Mutating a minibinder against a Fulvivirga DUF2383 protein

The target was a DUF2383 domain-containing protein from Fulvivirga.

Target sequence: MSSEKKAIKDVLDICHDGIKGYEQAAKDIHNEEFRTIFNRLAQQRKLFIEELKNDMRDRGAELEDTGTIKGYFHRNWLDLKAKFSEKEDTVIIDEARTGEKEALEVYEKAINSDVPRYIKDRLEQQKRLIAGAIEQLNEFEREVTAHHGSSI

Starting binder: MSEEEKEELKKKAEKFAKADEKMYKRMLRNKVKDGKITKEQAEALMAEYKKKAADFKKTFLDGEKIKSYEDSAMAQTAFFNNALLQIDEVPKQ

Modelled complex:
């Protein structure tokens, strides 16, 4: 497998892990607003995959498979799945943030590989959106940990 | 698509749109707090976002371009992602 194809596969795999992670987090989170946002973020990761597929297809490149077979990302989320319905919302938010930080690392590695510029540009955009998702998760944590009143 | 199905899609899309607007406001507030944009830039971005969101709703959600839940969710996600990326294109003060 070429260096380019390996890097792109790793990005697709972490995006698939993110879809599953956010869909599970949306099932387990108690706050309704956060549930809607988690479902939104799962859709964002679905769009990332489609963007890469379309960019490569438009340039006649083949994109192999997209299985979410294994990844470091799954290890953290799977270990906690057994009792998600009893978890505090802060724990679910922390797990999502950990998963997104791992996604940033995968994106940074792919951006620094020998991928073509059009892929690098797309990955930079998606990486910025992942960083934005982390900021949203940080805000949720602040809202949950406030003493029943939000700070202004 | 039936009128009932259209109404259910519109309700789901409006729920996402409200959540997206709240997320957008939070992002702007944090960027002002962190000194990455000015308060005036955040107000301009928020006003532009509201105008574009209204146009998107009129064009895609009310204009009968929606053929399924997946189409609605994907289009809304693309709209919202573009708005978020636009924040980074504002010159830092």
């Amino acid at each position: 497998m070429s260096s380019e194809k390996k890097a792109i596969k790793d990005v697709l795999d972490i995006c698939h892990d993110g879809i599953k992670g956010y869909e599970q987090a949306a099932k387990d989170i108690h706050n309704e607003e956060f549930r809607t946002i988690f479902n939104r973020l799962a859709q964002q990761r679905k769009l990332f995959i489609e963007e890469l597929k379309n960019d490569m297809r438009d340039r006649g490149a083949e994109l192999e498979d997209t299985g979410t077979i294994k990844g470091y990302f799954h290890r953290n989320w799977l270990d906690l799945k057994a009792k998600f319905s009893e978890k505090e919302d802060t724990v679910i938010i922390d797990e999502a943030r950990t998963g997104e930080k791992e996604a940033l690392e995968v994106y940074e590695k792919a951006i620094n590989s020998d991928v073509p510029r059009y892929i690098k540009d797309r990955l930079e955009q998606q990486k910025r959106l992942i960083a934005g998702a982390i900021e949203q998760l940080n805000e949720f944590e602040r809202e949950v940990t406030a003493h029943h009143g939000s700070s202004i | 698509m039936s009128e009932e199905e259209k109404e259910e899609l519109k309700k789901k899309a409006e729920k996402f749109a409200k959540a997206d607007e709240k997320m957008y406001k939070r992002m702007l507030r944090n960027k002002v707090k962190d000194g990455k944009i000015t308060k005036e830039q955040a107000e301009a971005l928020m006003a532009e976002y509201k105008k574009k969101a209204a146009d998107f709703k009129k064009t895609f959600l009310d204009g009968e371009k929606i053929k399924s839940y997946e189409d609605s969710a994907m289009a809304q996600t693309a709209f919202f992602n573009n708005a978020l990326l636009q924040i980074d294109e504002v010159p830092k003060q």

All structures and changes in binding described here were computed, not measured.

Incorporating D20K, A73G and Q76L was predicted to reduce affinity sharply. On the binder's first helix, Asp20 had formed a salt bridge with target Arg40, whereas Lys20 put a positive charge beside it. On the third helix, Gly73 barely reached target Gln43, and Leu76 lost a faint contact with Arg40. Charge repulsion seemed the likeliest cause, and the starting binder remained the working design.

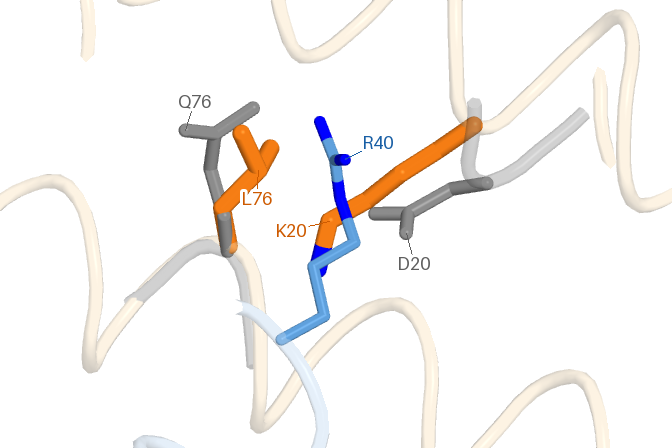
D20K and Q76L near Arg40, with old side chains in gray, new ones in orange and target residues in blue. Throughout, dashed lines are the polar contacts of just the one model drawn; the text goes by what most predictions agree on, which may be fewer bonds.

Together, F16L, R26Y and L85E made the modelled binder stick much less tightly. Leu16 lost contact with target Asn39. Tyr26 lay against target Glu139 and Glu143 but could not replace the arginine's salt bridges to Glu33 and Glu143. Glu85 gave up the leucine's packing against target Gln125, Arg128 and Leu129. Any of these losses could have contributed.

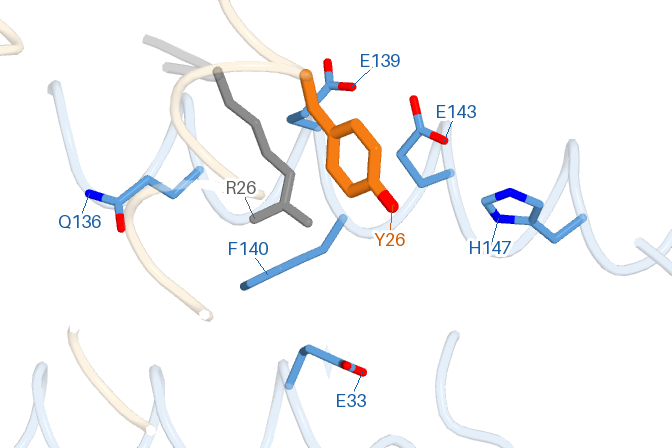
R26Y with target Glu33, Glu139 and Glu143.

Under M23L and A42G, the predicted interface became neither stronger nor weaker. Leu23 traded the methionine's contact with target Gln136 for hydrophobic packing against Ile37 and Phe140, perhaps an even exchange. Position 42, on the binder's second helix, had no lasting target contact either way. Neither mutation was kept.

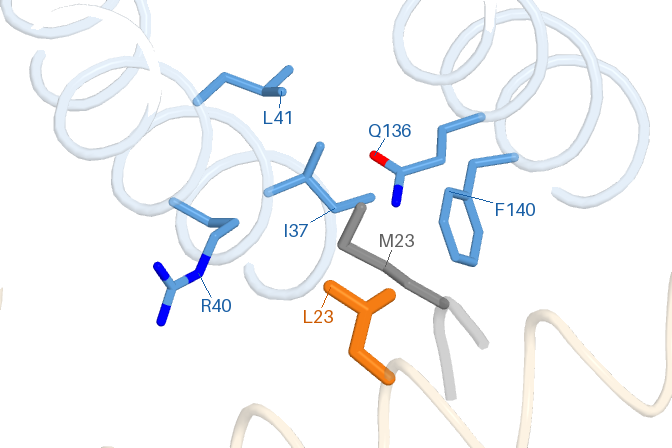
M23L among target Ile37, Gln136 and Phe140.

The T77M, D88N variant kept about the same computed affinity. Binder Thr77 had hydrogen-bonded to target Arg40 and rested against Gln44 and Leu47. Methionine lost that bond but spread across all of them and Gln43, which may have compensated. Binder residue 88 only grazed target Arg128 in either form. The working design was unchanged.

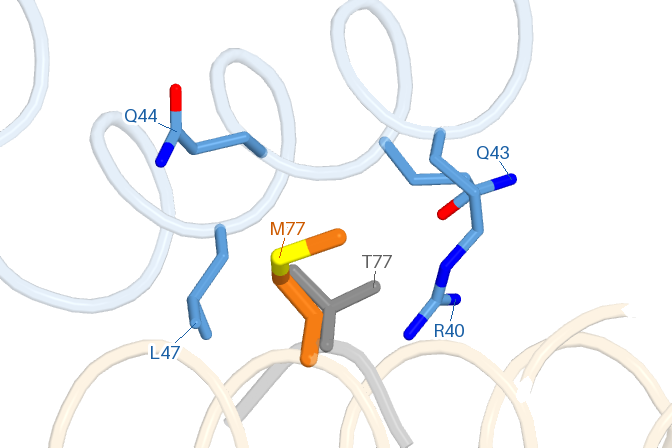
T77M with target Arg40, Gln43, Gln44 and Leu47.

Introducing M23K and M74L was expected to lower affinity greatly. Leu74 retained contact with target Leu47 and added Lys46, but Lys23 only brushed Gln136 and Arg40. Since leucine had been tolerated at 23, a positive charge near the target's arginine and its hydrophobic Ile37 and Phe140 was the more plausible problem.

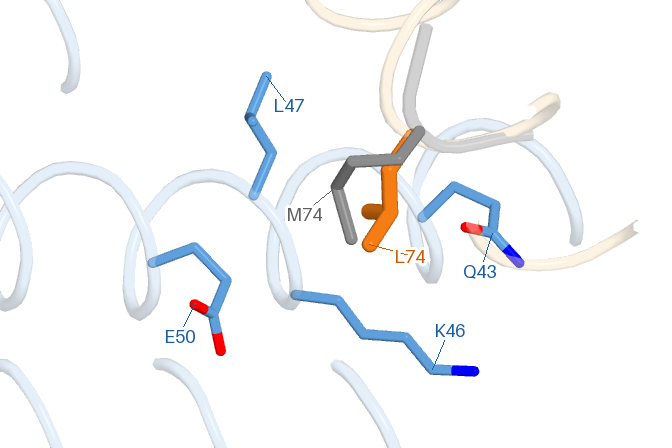
M74L beside target Lys46 and Leu47.

With A78F, N81E and L85A, the binder was predicted to hold the target far less tightly. The larger Phe78 found no stable contact. Glu81 still touched target Leu129 but lost the asparagine's hydrogen bond to Gln44, and Ala85 was too short to reach the leucine's former partners. A new salt bridge from binder Asp34 to target Arg142 apparently could not offset the weakened third helix.

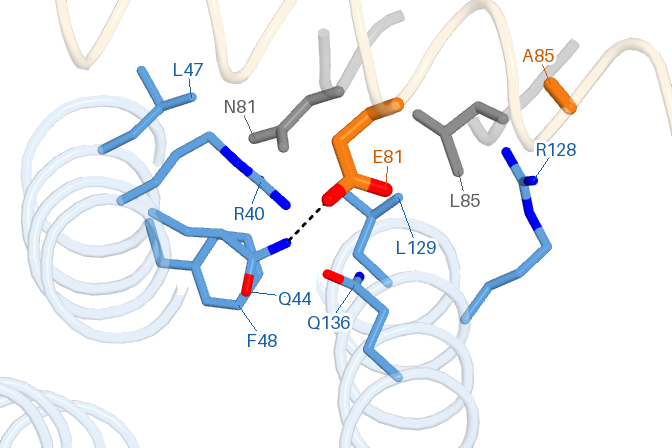
N81E and L85A near target Gln44, Arg128 and Leu129.

Under L84M and L85I, the modelled interface stayed about as strong. Met84 only skimmed target Leu129, against which the leucine had packed. Ile85 lost target Arg128 but still covered Gln125 and Leu129, suggesting that another bulky aliphatic side chain could serve here. The mutant was not adopted.

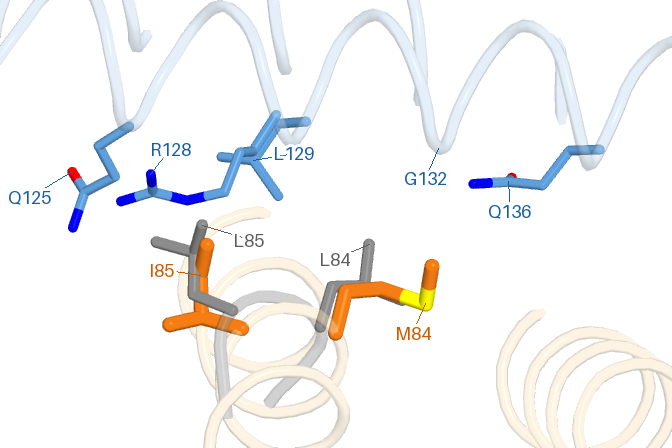
L84M and L85I with target Gln125, Arg128 and Leu129.

The F16Y, D20N, Q76V mutant also retained its predicted affinity and was set aside. Tyr16 stayed against target Thr36 and Asn39 but left Arg40, and Val76 made no persistent contact. Asn20 replaced the salt bridge to Arg40 with a hydrogen bond, so a neutral polar partner appeared adequate, at least in this combination.

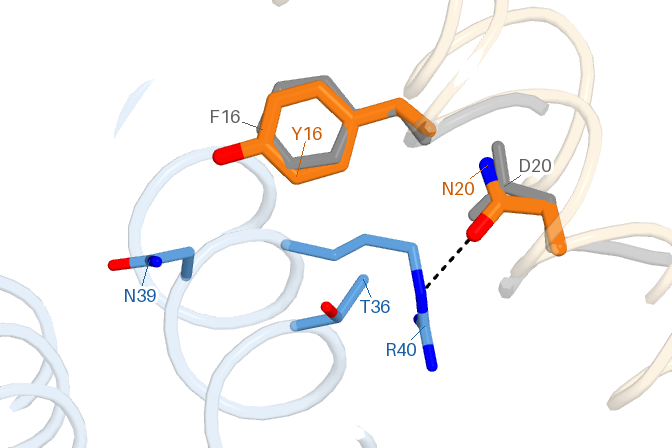
F16Y and D20N with target Thr36, Asn39 and Arg40.

Incorporating K15Q, D20S and N81G reduced the computed affinity. Gln15 lost the lysine's contact with target Thr36. Ser20 hydrogen-bonded to target Arg40, as asparagine had, but binder Thr77 no longer did. Gly81 gave up the hydrogen bond to target Gln44 and most contact with Leu129. Glycine also tends to destabilize helices, which may have added to the cost.

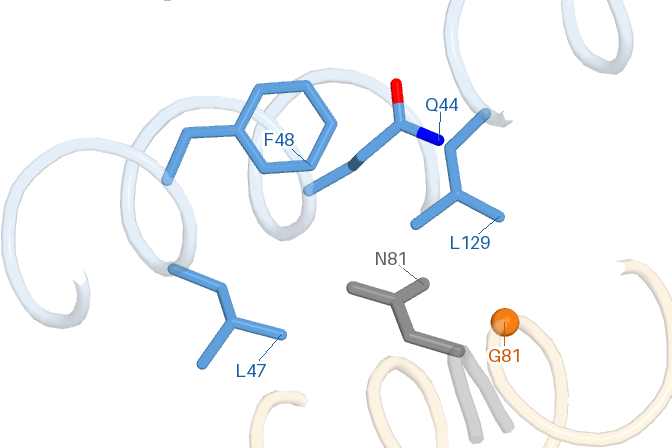
N81G near target Gln44 and Leu129.

Combining R26F, Q76E and L85K made the binder stick far less well in the prediction. No reliable bound arrangement emerged, so contacts could not explain the result. Chemically, Phe26 removed the charge that had paired with target Glu33 and Glu143, while Lys85 put a charge where leucine had met target Leu129 and Arg128.

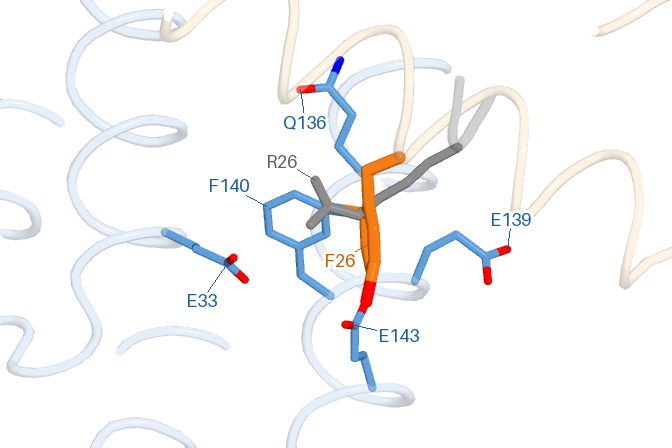
R26F with target Glu33, Glu139 and Glu143.

Under R26E, R29Q and N30D, the predicted interface became weaker. Binder Arg26 had paired with target Glu33 and Glu143, and Asn30 had hydrogen-bonded to Glu139. The mutant docked differently, with Glu26 and Asp30 both forming salt bridges to target Arg128, while position 29 remained out of contact. The target's glutamates had probably repelled the new acidic residues.

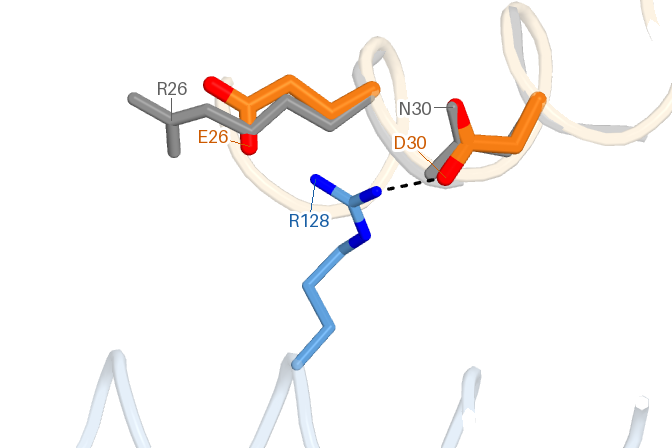
R26E and N30D near target Arg128, with the old binder superimposed on the new pose.

The D20E, Q76S variant gained predicted affinity and became the working design. Glu20, one methylene longer than aspartate, kept the salt bridge to target Arg40 and also packed against it. Ser76 hydrogen-bonded to the same arginine, which glutamine had hardly reached. Fuller engagement of Arg40 was the likely benefit, though neither mutation was tested alone.

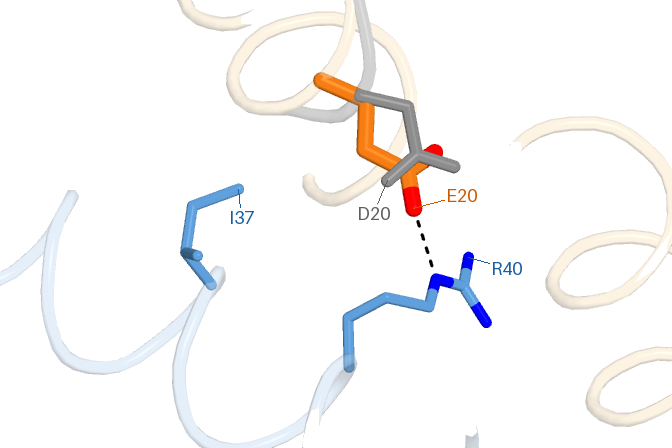
D20E beside target Ile37 and Arg40.

Adding L9V, N30R and K31R was predicted to boost affinity over that design, and these mutations were carried forward too. Arg30 replaced a hydrogen bond to target Glu139 with a salt bridge and packing, and also lay against Arg142 despite their like charges. Arg31 preserved the lysine's salt bridge to target Glu135, and position 9 stayed off the interface. Arg30 changed the contacts most, making it the likeliest contributor.

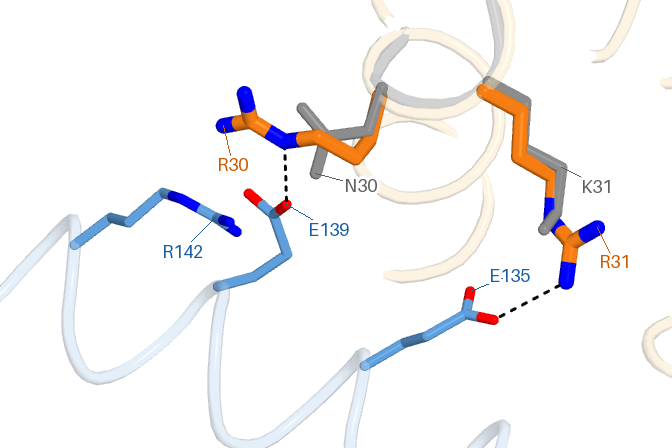
N30R and K31R with target Glu135, Glu139 and Arg142.

On this new working design, M23L, L84M and L85A made the modelled binder stick much less tightly. Leu23 kept target Gln136 and gained Ile37 but lost Glu139 and Phe140. Met84 left target Leu129, and Ala85 again had no lasting contact. M23L and L84M had each appeared in neutral mutants of the starting binder, so suspicion fell mainly on L85A.

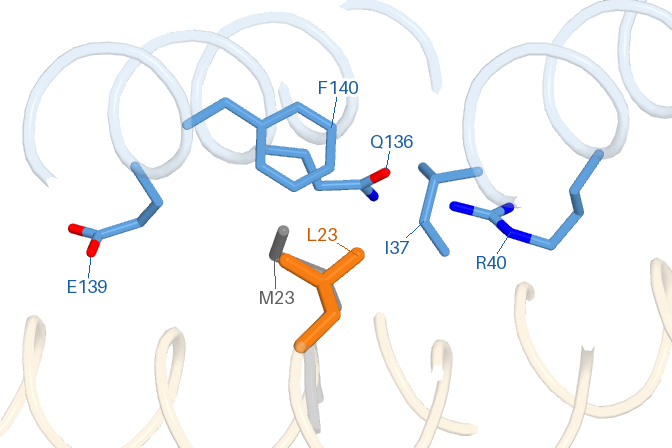
M23L with target Ile37, Gln136, Glu139 and Phe140.

Under E20W, K22N and Y69H, the computed interface became far weaker. Trp20 lay against target Arg40 without a salt bridge, and its bulk may explain why binder Phe16 lost contact with Arg40 and Asn39. Asn22 gave up the lysine's salt bridge to target Glu33. Position 69 did not engage the target before or after.

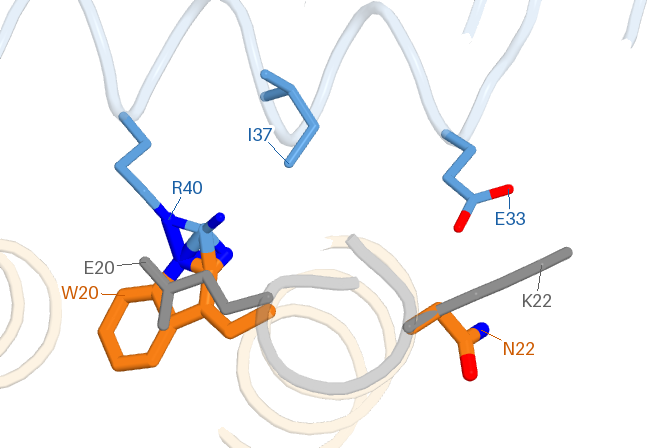
E20W and K22N with target Glu33, Ile37 and Arg40.

The best design therefore carried L9V, D20E, N30R, K31R and Q76S. It was predicted to bind far better than the starting binder, with a confidently modelled interface.

Final binder: MSEEEKEEVKKKAEKFAKAEEKMYKRMLRRRVKDGKITKEQAEALMAEYKKKAADFKKTFLDGEKIKSYEDSAMASTAFFNNALLQIDEVPKQ

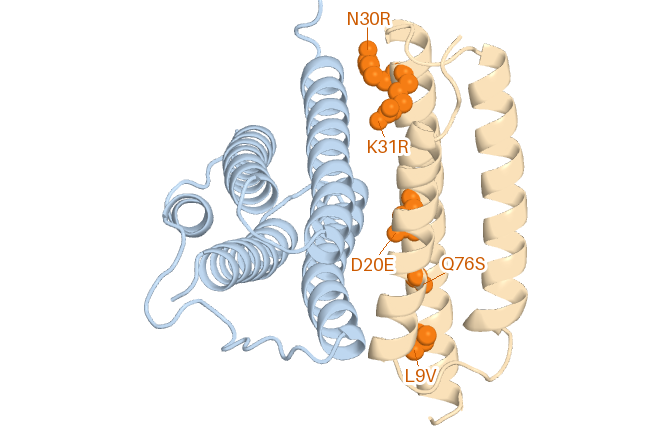
The final complex, with the target in pale blue, the binder in pale orange and side chains that differ from the start as orange spheres.

The predictions favored a binder whose first helix matched the target's charges. Target Arg40 was best met by glutamate at binder position 20, accompanied by serine at 76, although the serine's hydrogen bond was not evident in the final model. The target's acidic Glu32, Glu33, Glu143, Glu139 and Glu135 paired with binder Lys15, Lys22, Arg26, Arg30 and Arg31, respectively. Binder Phe16, Ala19, Met23 and Met27 supplied nonpolar packing around target Thr36, Ile37 and Gln136.

On the third helix, the models favored Met74 and Thr77 against target Leu47, Asn81 hydrogen-bonded to target Gln44, and bulky aliphatic residues at 84 and 85 over target Leu129, with binder Asp88 pairing with target Arg128. Because mutations came in groups, the warnings remain inferences, but the predictions argued against lysine or tryptophan at 20, lysine at 23, losing the arginine at 26 or the asparagine at 81, and a small or charged residue at 85.